# Reading a Minibinder's Interface with an FkbM Methyltransferase Domain

Our target is a methyltransferase FkbM domain-containing protein from Alphaproteobacteria: MENLQYIGKVDSKHGIINFCHNDIFMGLAIREYGEYSEIELTLMSKFIQSGDYVFDIGTNIGCFSIPFSKKVGKEGKIFSFEPQKFLFSLLKKNIEDNRIYNIEPFSFAVGKKPSYLILDEFDYSKNGNFGGVTLSEKYDNANCAEIIKKGKHKVKVVTLDNFLRIKKCDFIKIDVELMELDVLKGGKNFLEKFRPILWIENHYETKQNNQINEYLIRNGYSPYWVVSRLFNPENYFINNQNYFKDTVTINTLAIPNEKVSKYNIKGLDKVISSRTKPKKIITTTSGVC

Our starting binder has 63 residues: SSYYFYYGEKELKAKYQEAKAKLQARLDAGIKIEDMNPEERQDRFMYKSMAQQLKRRQKEANQ

Backbone model:
Amino acid sequence: MENLQYIGKVDSKHGIINFCHNDIFMGLAIREYGEYSEIELTLMSKFIQSGDYVFDIGTNIGCFSIPFSKKVGKEGKIFSFEPQKFLFSLLKKNIEDNRIYNIEPFSFAVGKKPSYLILDEFDYSKNGNFGGVTLSEKYDNANCAEIIKKGKHKVKVVTLDNFLRIKKCDFIKIDVELMELDVLKGGKNFLEKFRPILWIENHYETKQNNQINEYLIRNGYSPYWVVSRLFNPENYFINNQNYFKDTVTINTLAIPNEKVSKYNIKGLDKVISSRTKPKKIITTTSGVC
Amino acid sequence: SSYYFYYGEKELKAKYQEAKAKLQARLDAGIKIEDMNPEERQDRFMYKSMAQQLKRRQKEANQ
């Protein structure tokens, strides 16, 4: 039972959460605020309905899957993907401790084609951003987490197109640390068949076209920038200490072109080209409503 | 999730240098990394996150 001593536990806003004690972003937020990225979650919830089928790709310990499972209810379903072994074990424990029956967890990465990747084993006794670890070989993880020299493990990579036989898909959250475009490319048929709303971690670059937004426009989606503070001043534990300073999460909300008129998107930054820049930062949960 | 400092390149570099100087001042005052309080630990990790963000921007610019 390695790593059990590095597990913290709180009664959070959205239920019982077991978390990595030494995680300096998500773990710190759960411990200090009783919530994680609540401004972002509040926004996503406006696009998820009772009975929906939701994919949470890069679910980490389930901080979004758990409230999603409550929102979709007994007629809905959550498909949650996390390839990092320790985080996946925490996801399963969180599902169990909250008695949730409508989350199906997968220990796979989601990518462009079926394959395998090698992931280092990380040292959870040290401080780190364990949710910031990327499987992309283009980038190192040295500033995210320390590794255990003795271990590596193989991670199965599946595609969204491997799931074409499901009933439907209404919403997909994608946060896979610099591999989001690969997820979209592996789901070309899935996206055409089901036309889900997409919520995609995206990063902003000032010097070049945004590849995710460009791909989305070309494939019949209307993208919108959503930039939200990580710190919520209205947090569940009423903690005024801002450990996150000015940090934000940056996401693309993408709505299929034929569905845009169904949703209230007033006040969001519409992406009209691959060079469109975000303008707004959303700073409170009450400011979302 | 990756966390972003929503700054232009010039401002990010300035904030990075400020964070670096703050960390160095604490080390010069004799505060060991293992003895840092929660705020000091977070400040150090924000400094490292800024460094990583600058590296990633340089890589993306070269592609």

The site is mostly loops, with an acidic cluster (D175, E177, E201), a hydrophobic patch (I24, F25) and a strand around V248. The binder meets it with its N-terminal loop and second helix. Every structure and outcome we discuss comes from computational prediction, and none from the bench.

## Y6->E + D43->N

In the binder's loop, Y6 rests against target V248, P278 and I281, while D43, in the second helix, grazes target K245. The predicted direction for binding is sharply downward. The variant has no reliable placement, perhaps because a carboxylate suits those hydrophobic neighbours poorly, though D43->N may contribute.

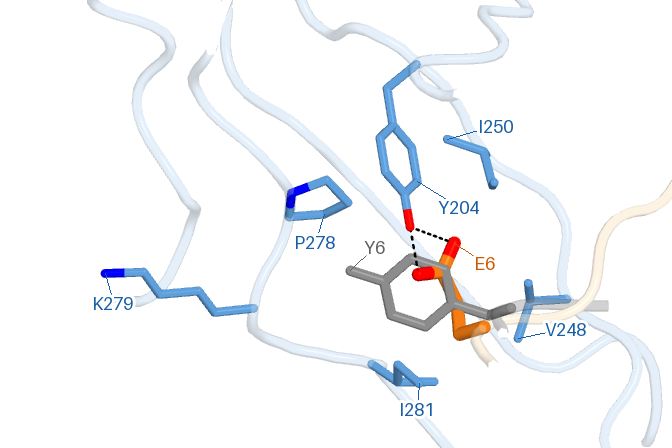
Y6->E near target V248, P278 and I281, with the old side chain gray, the new one orange and target residues blue. Dashes in these pictures mark polar contacts in a single prediction; some don't hold up in repeat predictions, and the text doesn't count them.

## Q42->N + F45->P + M46->I + Q63->N

Along the second helix, Q42 meets target I24 and Y243, F45 meets I24, N127 and G128, and M46 meets F25, F244 and T247. Terminal Q63 hardly touches the target. Here we have a variant predicted to roughly match the starting design, which we keep. N42 moves to target L28, while P45 and I46 retain I24 and F25 respectively, which may be enough.

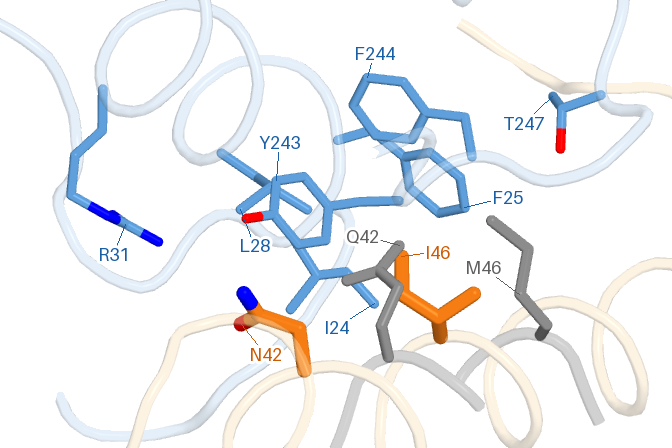
M46->I and Q42->N near target I24, F25, L28 and F244.

## Y4->L + Q42->T

Binder Y4 lies against target H203 and I250 and pairs its backbone with V248. Q42 hydrogen-bonds to target I24's backbone. The predicted change in binding is essentially none, so neither substitution is kept. L4 preserves the tyrosine's contacts, suggesting the ring is dispensable, and T42 bonds to target Y243's backbone instead.

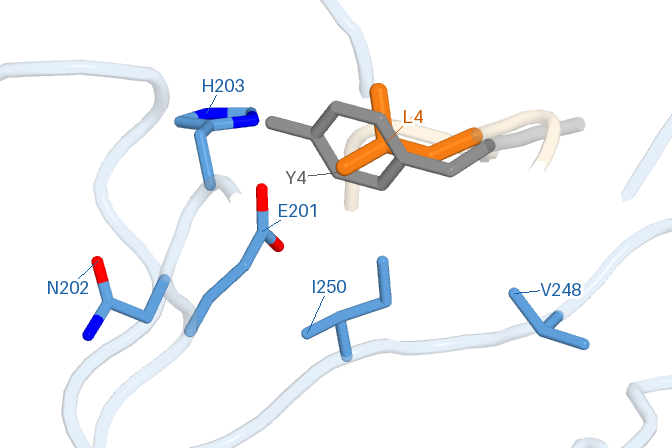
Y4->L beside target H203, V248 and I250.

## Y6->L + K22->I

Binder Y6 sits on target V248, P278 and I281, bonding to P278's backbone. K22, in the first helix, has no lasting target contact. Compared with the start, this variant shows a predicted gain in affinity and becomes the best design so far. L6 nestles against target Y204, P278 and I281, while I22 stays off the interface. Leucine plausibly fits this hydrophobic spot well, but the substitutions are not separated.

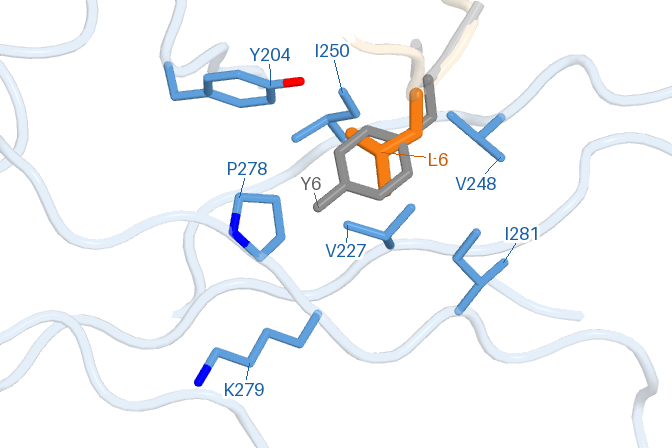
Y6->L among target Y204, V248, P278 and I281.

## Y3->F + R57->E + K59->E + E60->D

Binder Y3 lies among target F25, Y36, L230, T247 and T249, hydrogen-bonding to Y36. Near the second helix's end, R57 forms a salt bridge with target E205, E60 meets T206 and K207, and K59 is free. Predicted binding heads steeply down. F3 loses the bond to Y36, the salt bridge disappears, and D60 sits near acidic E205. Any of these could cost.

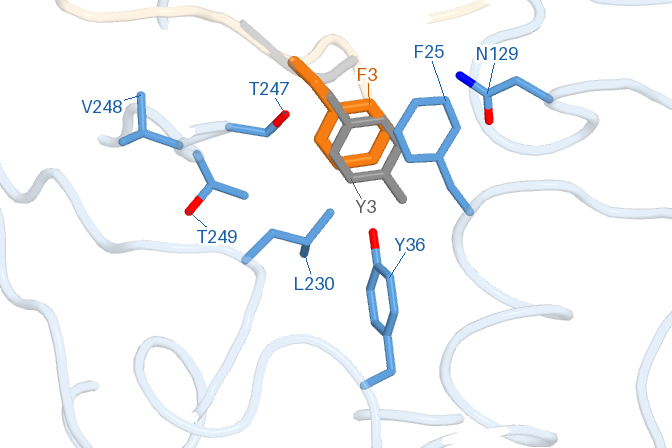
Y3->F among target F25, Y36, L230 and T249.

## S2->D + Y7->H

Binder S2 bonds through its backbone to target E177 and E201, and through its hydroxyl to E177. Y7 hydrogen-bonds to target D246. This variant is predicted to fall far short of the best design so far. No dependable pose emerges, so repulsion between aspartate and the glutamates is only a guess.

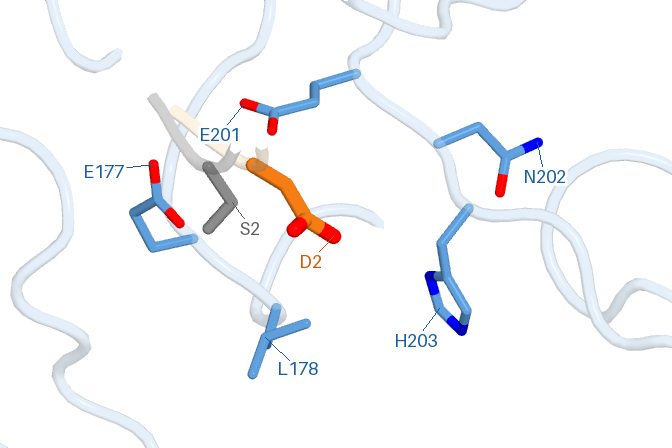
S2->D beside target E177 and E201.

## S1->G + S2->D

Binder S1 hydrogen-bonds to target Y36 and D175, with its backbone engaging N129, G131 and E177. S2 faces E177 and E201. The computed change in binding is a decrease. G1 still makes backbone bonds but has no hydroxyl for Y36, and D2 approaches both glutamates. Lost bonding and like charges may share the cost.

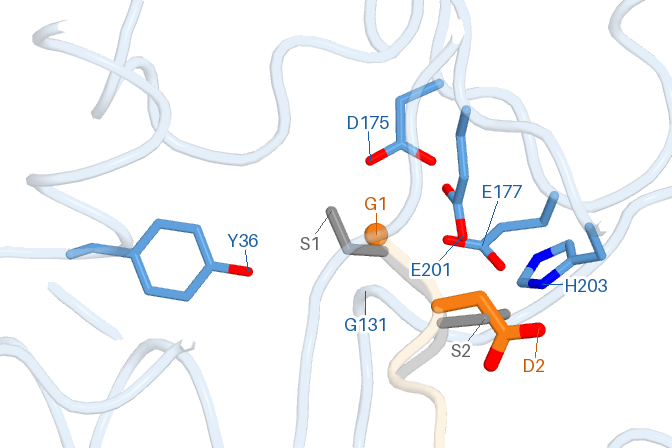
S1->G and S2->D near target Y36, D175, E177 and E201.

## F5->M + L6->M + Y7->W + P38->G

Binder F5 covers target D246 and T247, L6 meets Y204, P278 and I281, Y7 bonds to D246, and P38 brushes Y243. Against the best design so far, we expect a loss of affinity. M5 gives up T247, M6 trades P278 for V248, W7 only skims D246, and G38 loses contact. The loop's grip probably loosens.

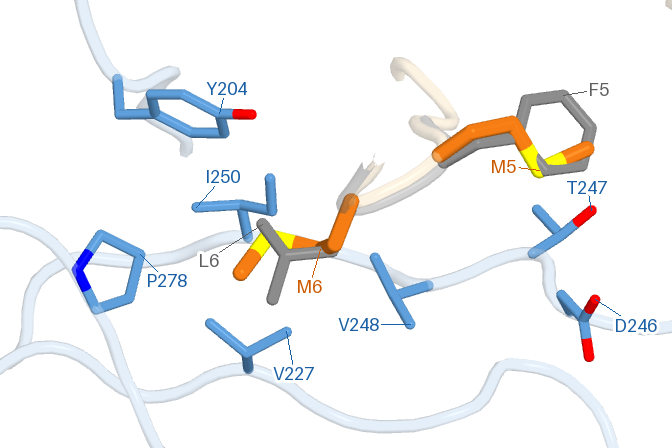
L6->M and F5->M near target Y204, D246, T247 and V248.

## S2->D + F45->L

Binder S2 bonds to target E177 and E201, and F45 spans I24, N127 and G128. The direction of predicted binding is strongly downward. D2 keeps its backbone bonds but brings negative charge beside E177, while L45 reaches only I24. Either might matter.

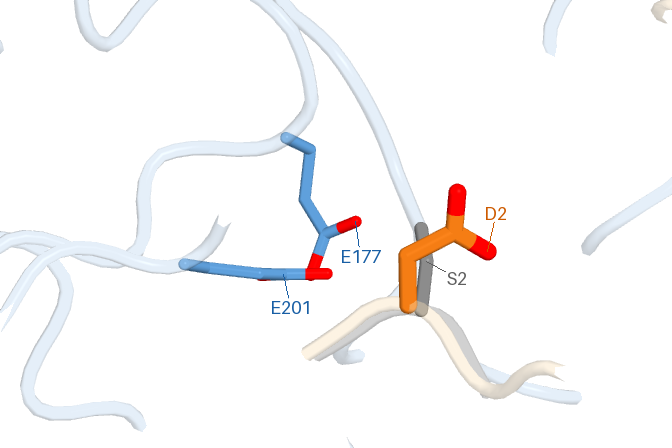
S2->D facing target E177 and E201.

## F45->L + M50->L

Binder F45 lies across target I24, N127 and G128, while M50, further along the helix, has no regular partner. This binder is predicted to underperform the best design so far. L45 touches I24 and F25, and L50 remains free. Binder Q42 loses its bond to I24 and M46 leaves F25, suggesting the helix sits less well.

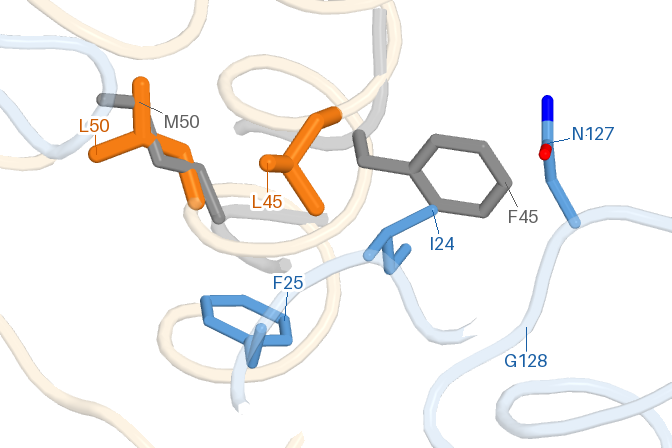
F45->L and M50->L with target I24, F25, N127 and G128.

## S2->D + A51->L

Binder S2 hydrogen-bonds to target E177 and E201. A51, in the second helix, is off the interface. The modelled change in binding is a large decrease. L51 finds no partner, D2 sits near both glutamates, and binder S1 loses its bond to target Y36. Repulsion is the likelier suspect in this setting.

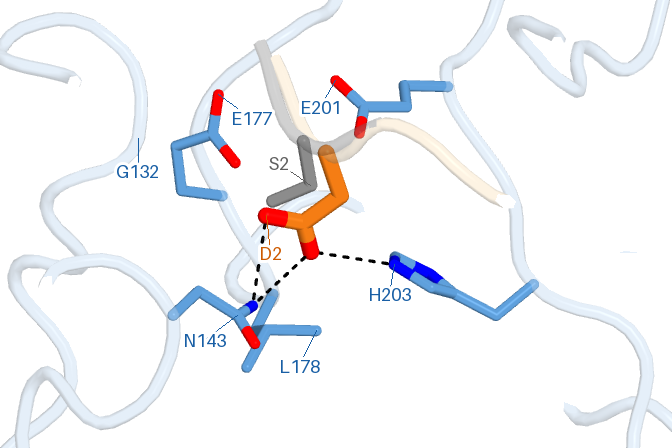
S2->D near target E177, E201 and H203.

## S1->Q + Y3->D + E39->L + F45->L

Binder S1 bonds into the target's acidic cluster, Y3 fills the pocket by F25 and Y36, E39 grazes Q241 and Y243, and F45 covers I24, N127 and G128. Relative to the best design so far, predicted affinity falls heavily. The pose moves: Q1 keeps only Y36, D3 leaves the pocket, L39 rests on Y243 and L45 on I24. Disrupting the N-terminal anchor probably dominates.

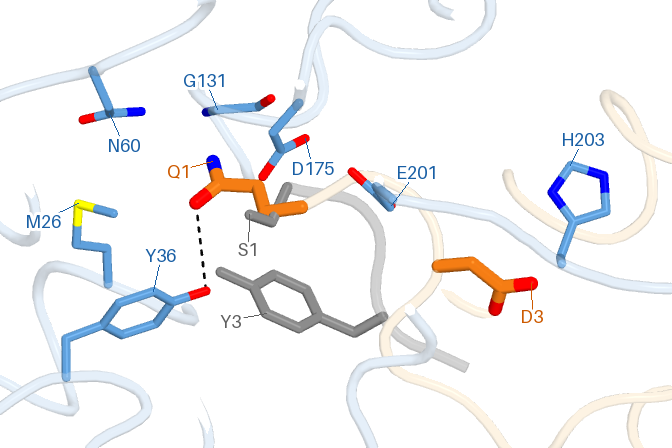
S1->Q and Y3->D near target Y36, G131, D175 and H203.

## F5->Q + R41->Q + Q42->D + E60->S

Binder F5 touches target D246 and T247, R41 touches N127 and lies near R31, Q42 meets I24, L28 and Y243, and E60 meets T206 and K207. Predicted binding turns sharply downward. With no trustworthy pose, we cannot say which substitution is responsible.

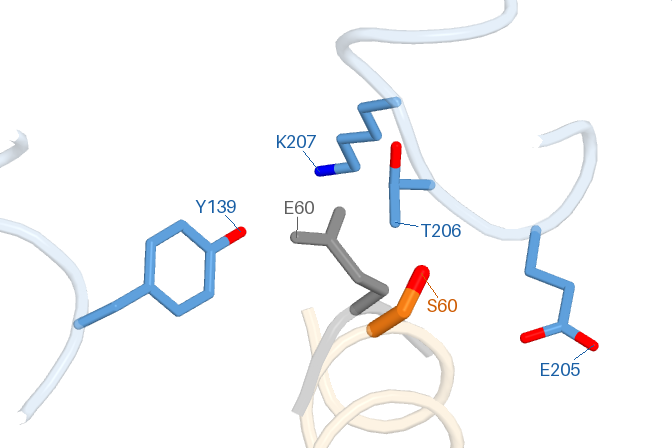
E60->S near target E205, T206 and K207, with the variant laid onto the earlier design's pose.

## Y7->H + F45->L

Binder Y7 hydrogen-bonds to target D246, and F45 rests on I24, N127 and G128. This variant is predicted to far outperform the best design so far, and replaces it. The pose shifts: H7 both bonds to and lies against D246, binder L6 pairs its backbone with D246, and L45 holds I24 and N127. Both substitutions appeared in weaker-predicted variants, so the benefit may depend on their combination and this reseating.

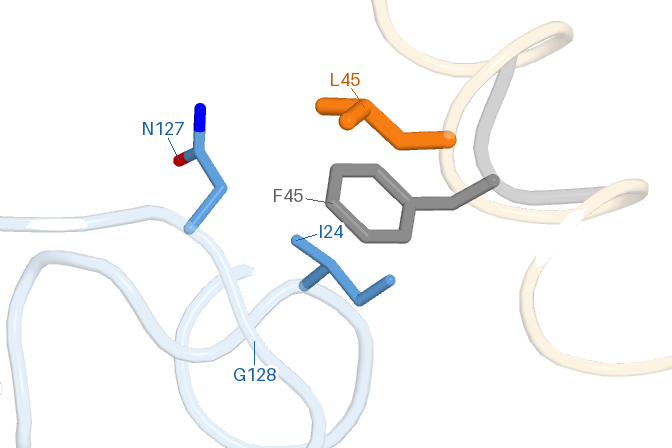
F45->L against target I24, N127 and G128.

## S2->K + S49->W + Q52->S + R57->I

In the new pose, binder S2 bonds to target E177 and E201, S49 touches F25, Q52 touches N143, and R57 lies on L178 and H203. The predicted change in binding is a steep decrease. Yet K2 forms a salt bridge with E177, W49 reaches I24 and F25, and S52 bonds to N143. Meanwhile I57 loses contact, and binder L6 lets go of D246 and V248. Perhaps the added bulk unseats the loop.

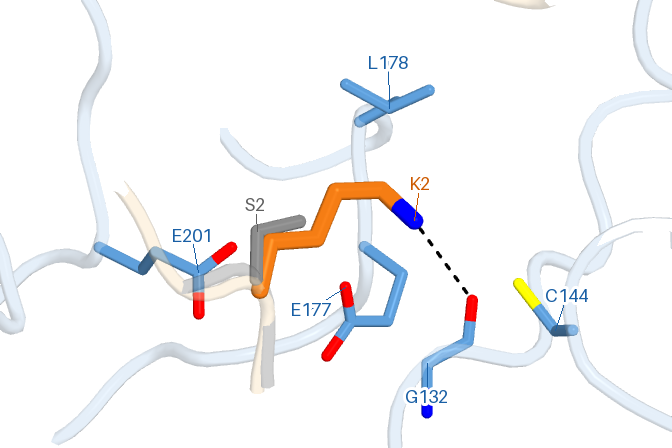
S2->K near target G132, E177, L178 and E201.

## S2->D + L23->Y + M50->L + A51->L

Binder S2 bonds to target E177 and E201, and M50 now touches T247. L23, in the first helix, and A51 lack target partners. Compared with the best design so far, the variant shows a predicted gain in affinity, and we keep it. L50 settles on target F25, while Y23 and L51 remain off the interface. D2 keeps a backbone bond to E201 but still faces E177's like charge. The new packing may offset that, though the contacts do not fully explain the result.

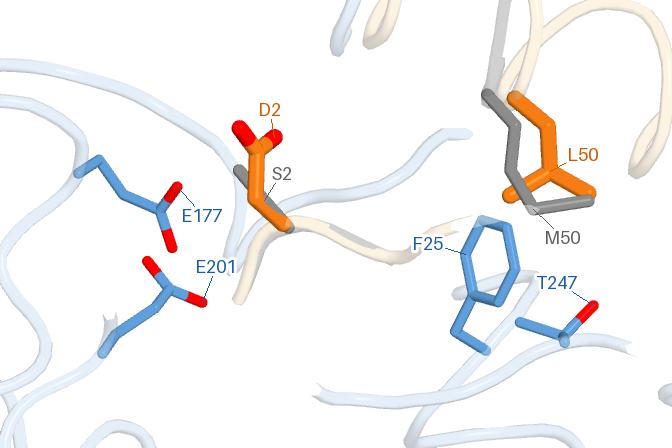
S2->D and M50->L with target F25, E177, E201 and T247.

## What this target wants

That last variant is the overall best, predicted to bind far better than the start: SDYYFLHGEKELKAKYQEAKAIYQARLDAGIKIEDMNPEERQDRLMYKSLLQQLKRRQKEANQ

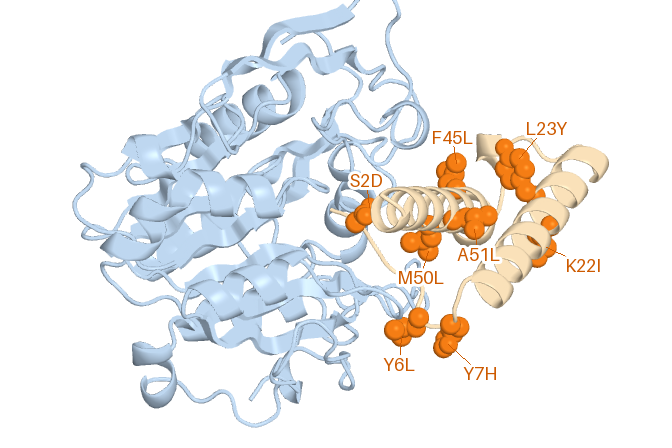
The final complex, with the target pale blue, the binder pale orange and side chains that differ from the start as orange spheres.

The predictions favor an anchored N-terminal loop. Binder position 1 suits a small hydrogen-bonding serine by target Y36 and D175, and position 3 a tyrosine that fills the F25 pocket and bonds to Y36. Position 4 appears to accept tyrosine or leucine, with its backbone paired to target V248. Leucine at 6 lies against target I281, and histidine at 7 against D246.

On the second helix, they favor hydrophobic side chains at binder positions 45, 46 and 50, covering target I24 and F25, with arginines at 56 and 57 near target E177 and H203.

They argue against acids at binder positions 3 and 6, and against removing the hydroxyls at 1 and 3, although all those substitutions came with others. Aspartate at 2 is risky, since it accompanies predicted losses everywhere except the final design, and lysine there is no assured remedy. Judge each side chain together with its neighbours and the pose they adopt.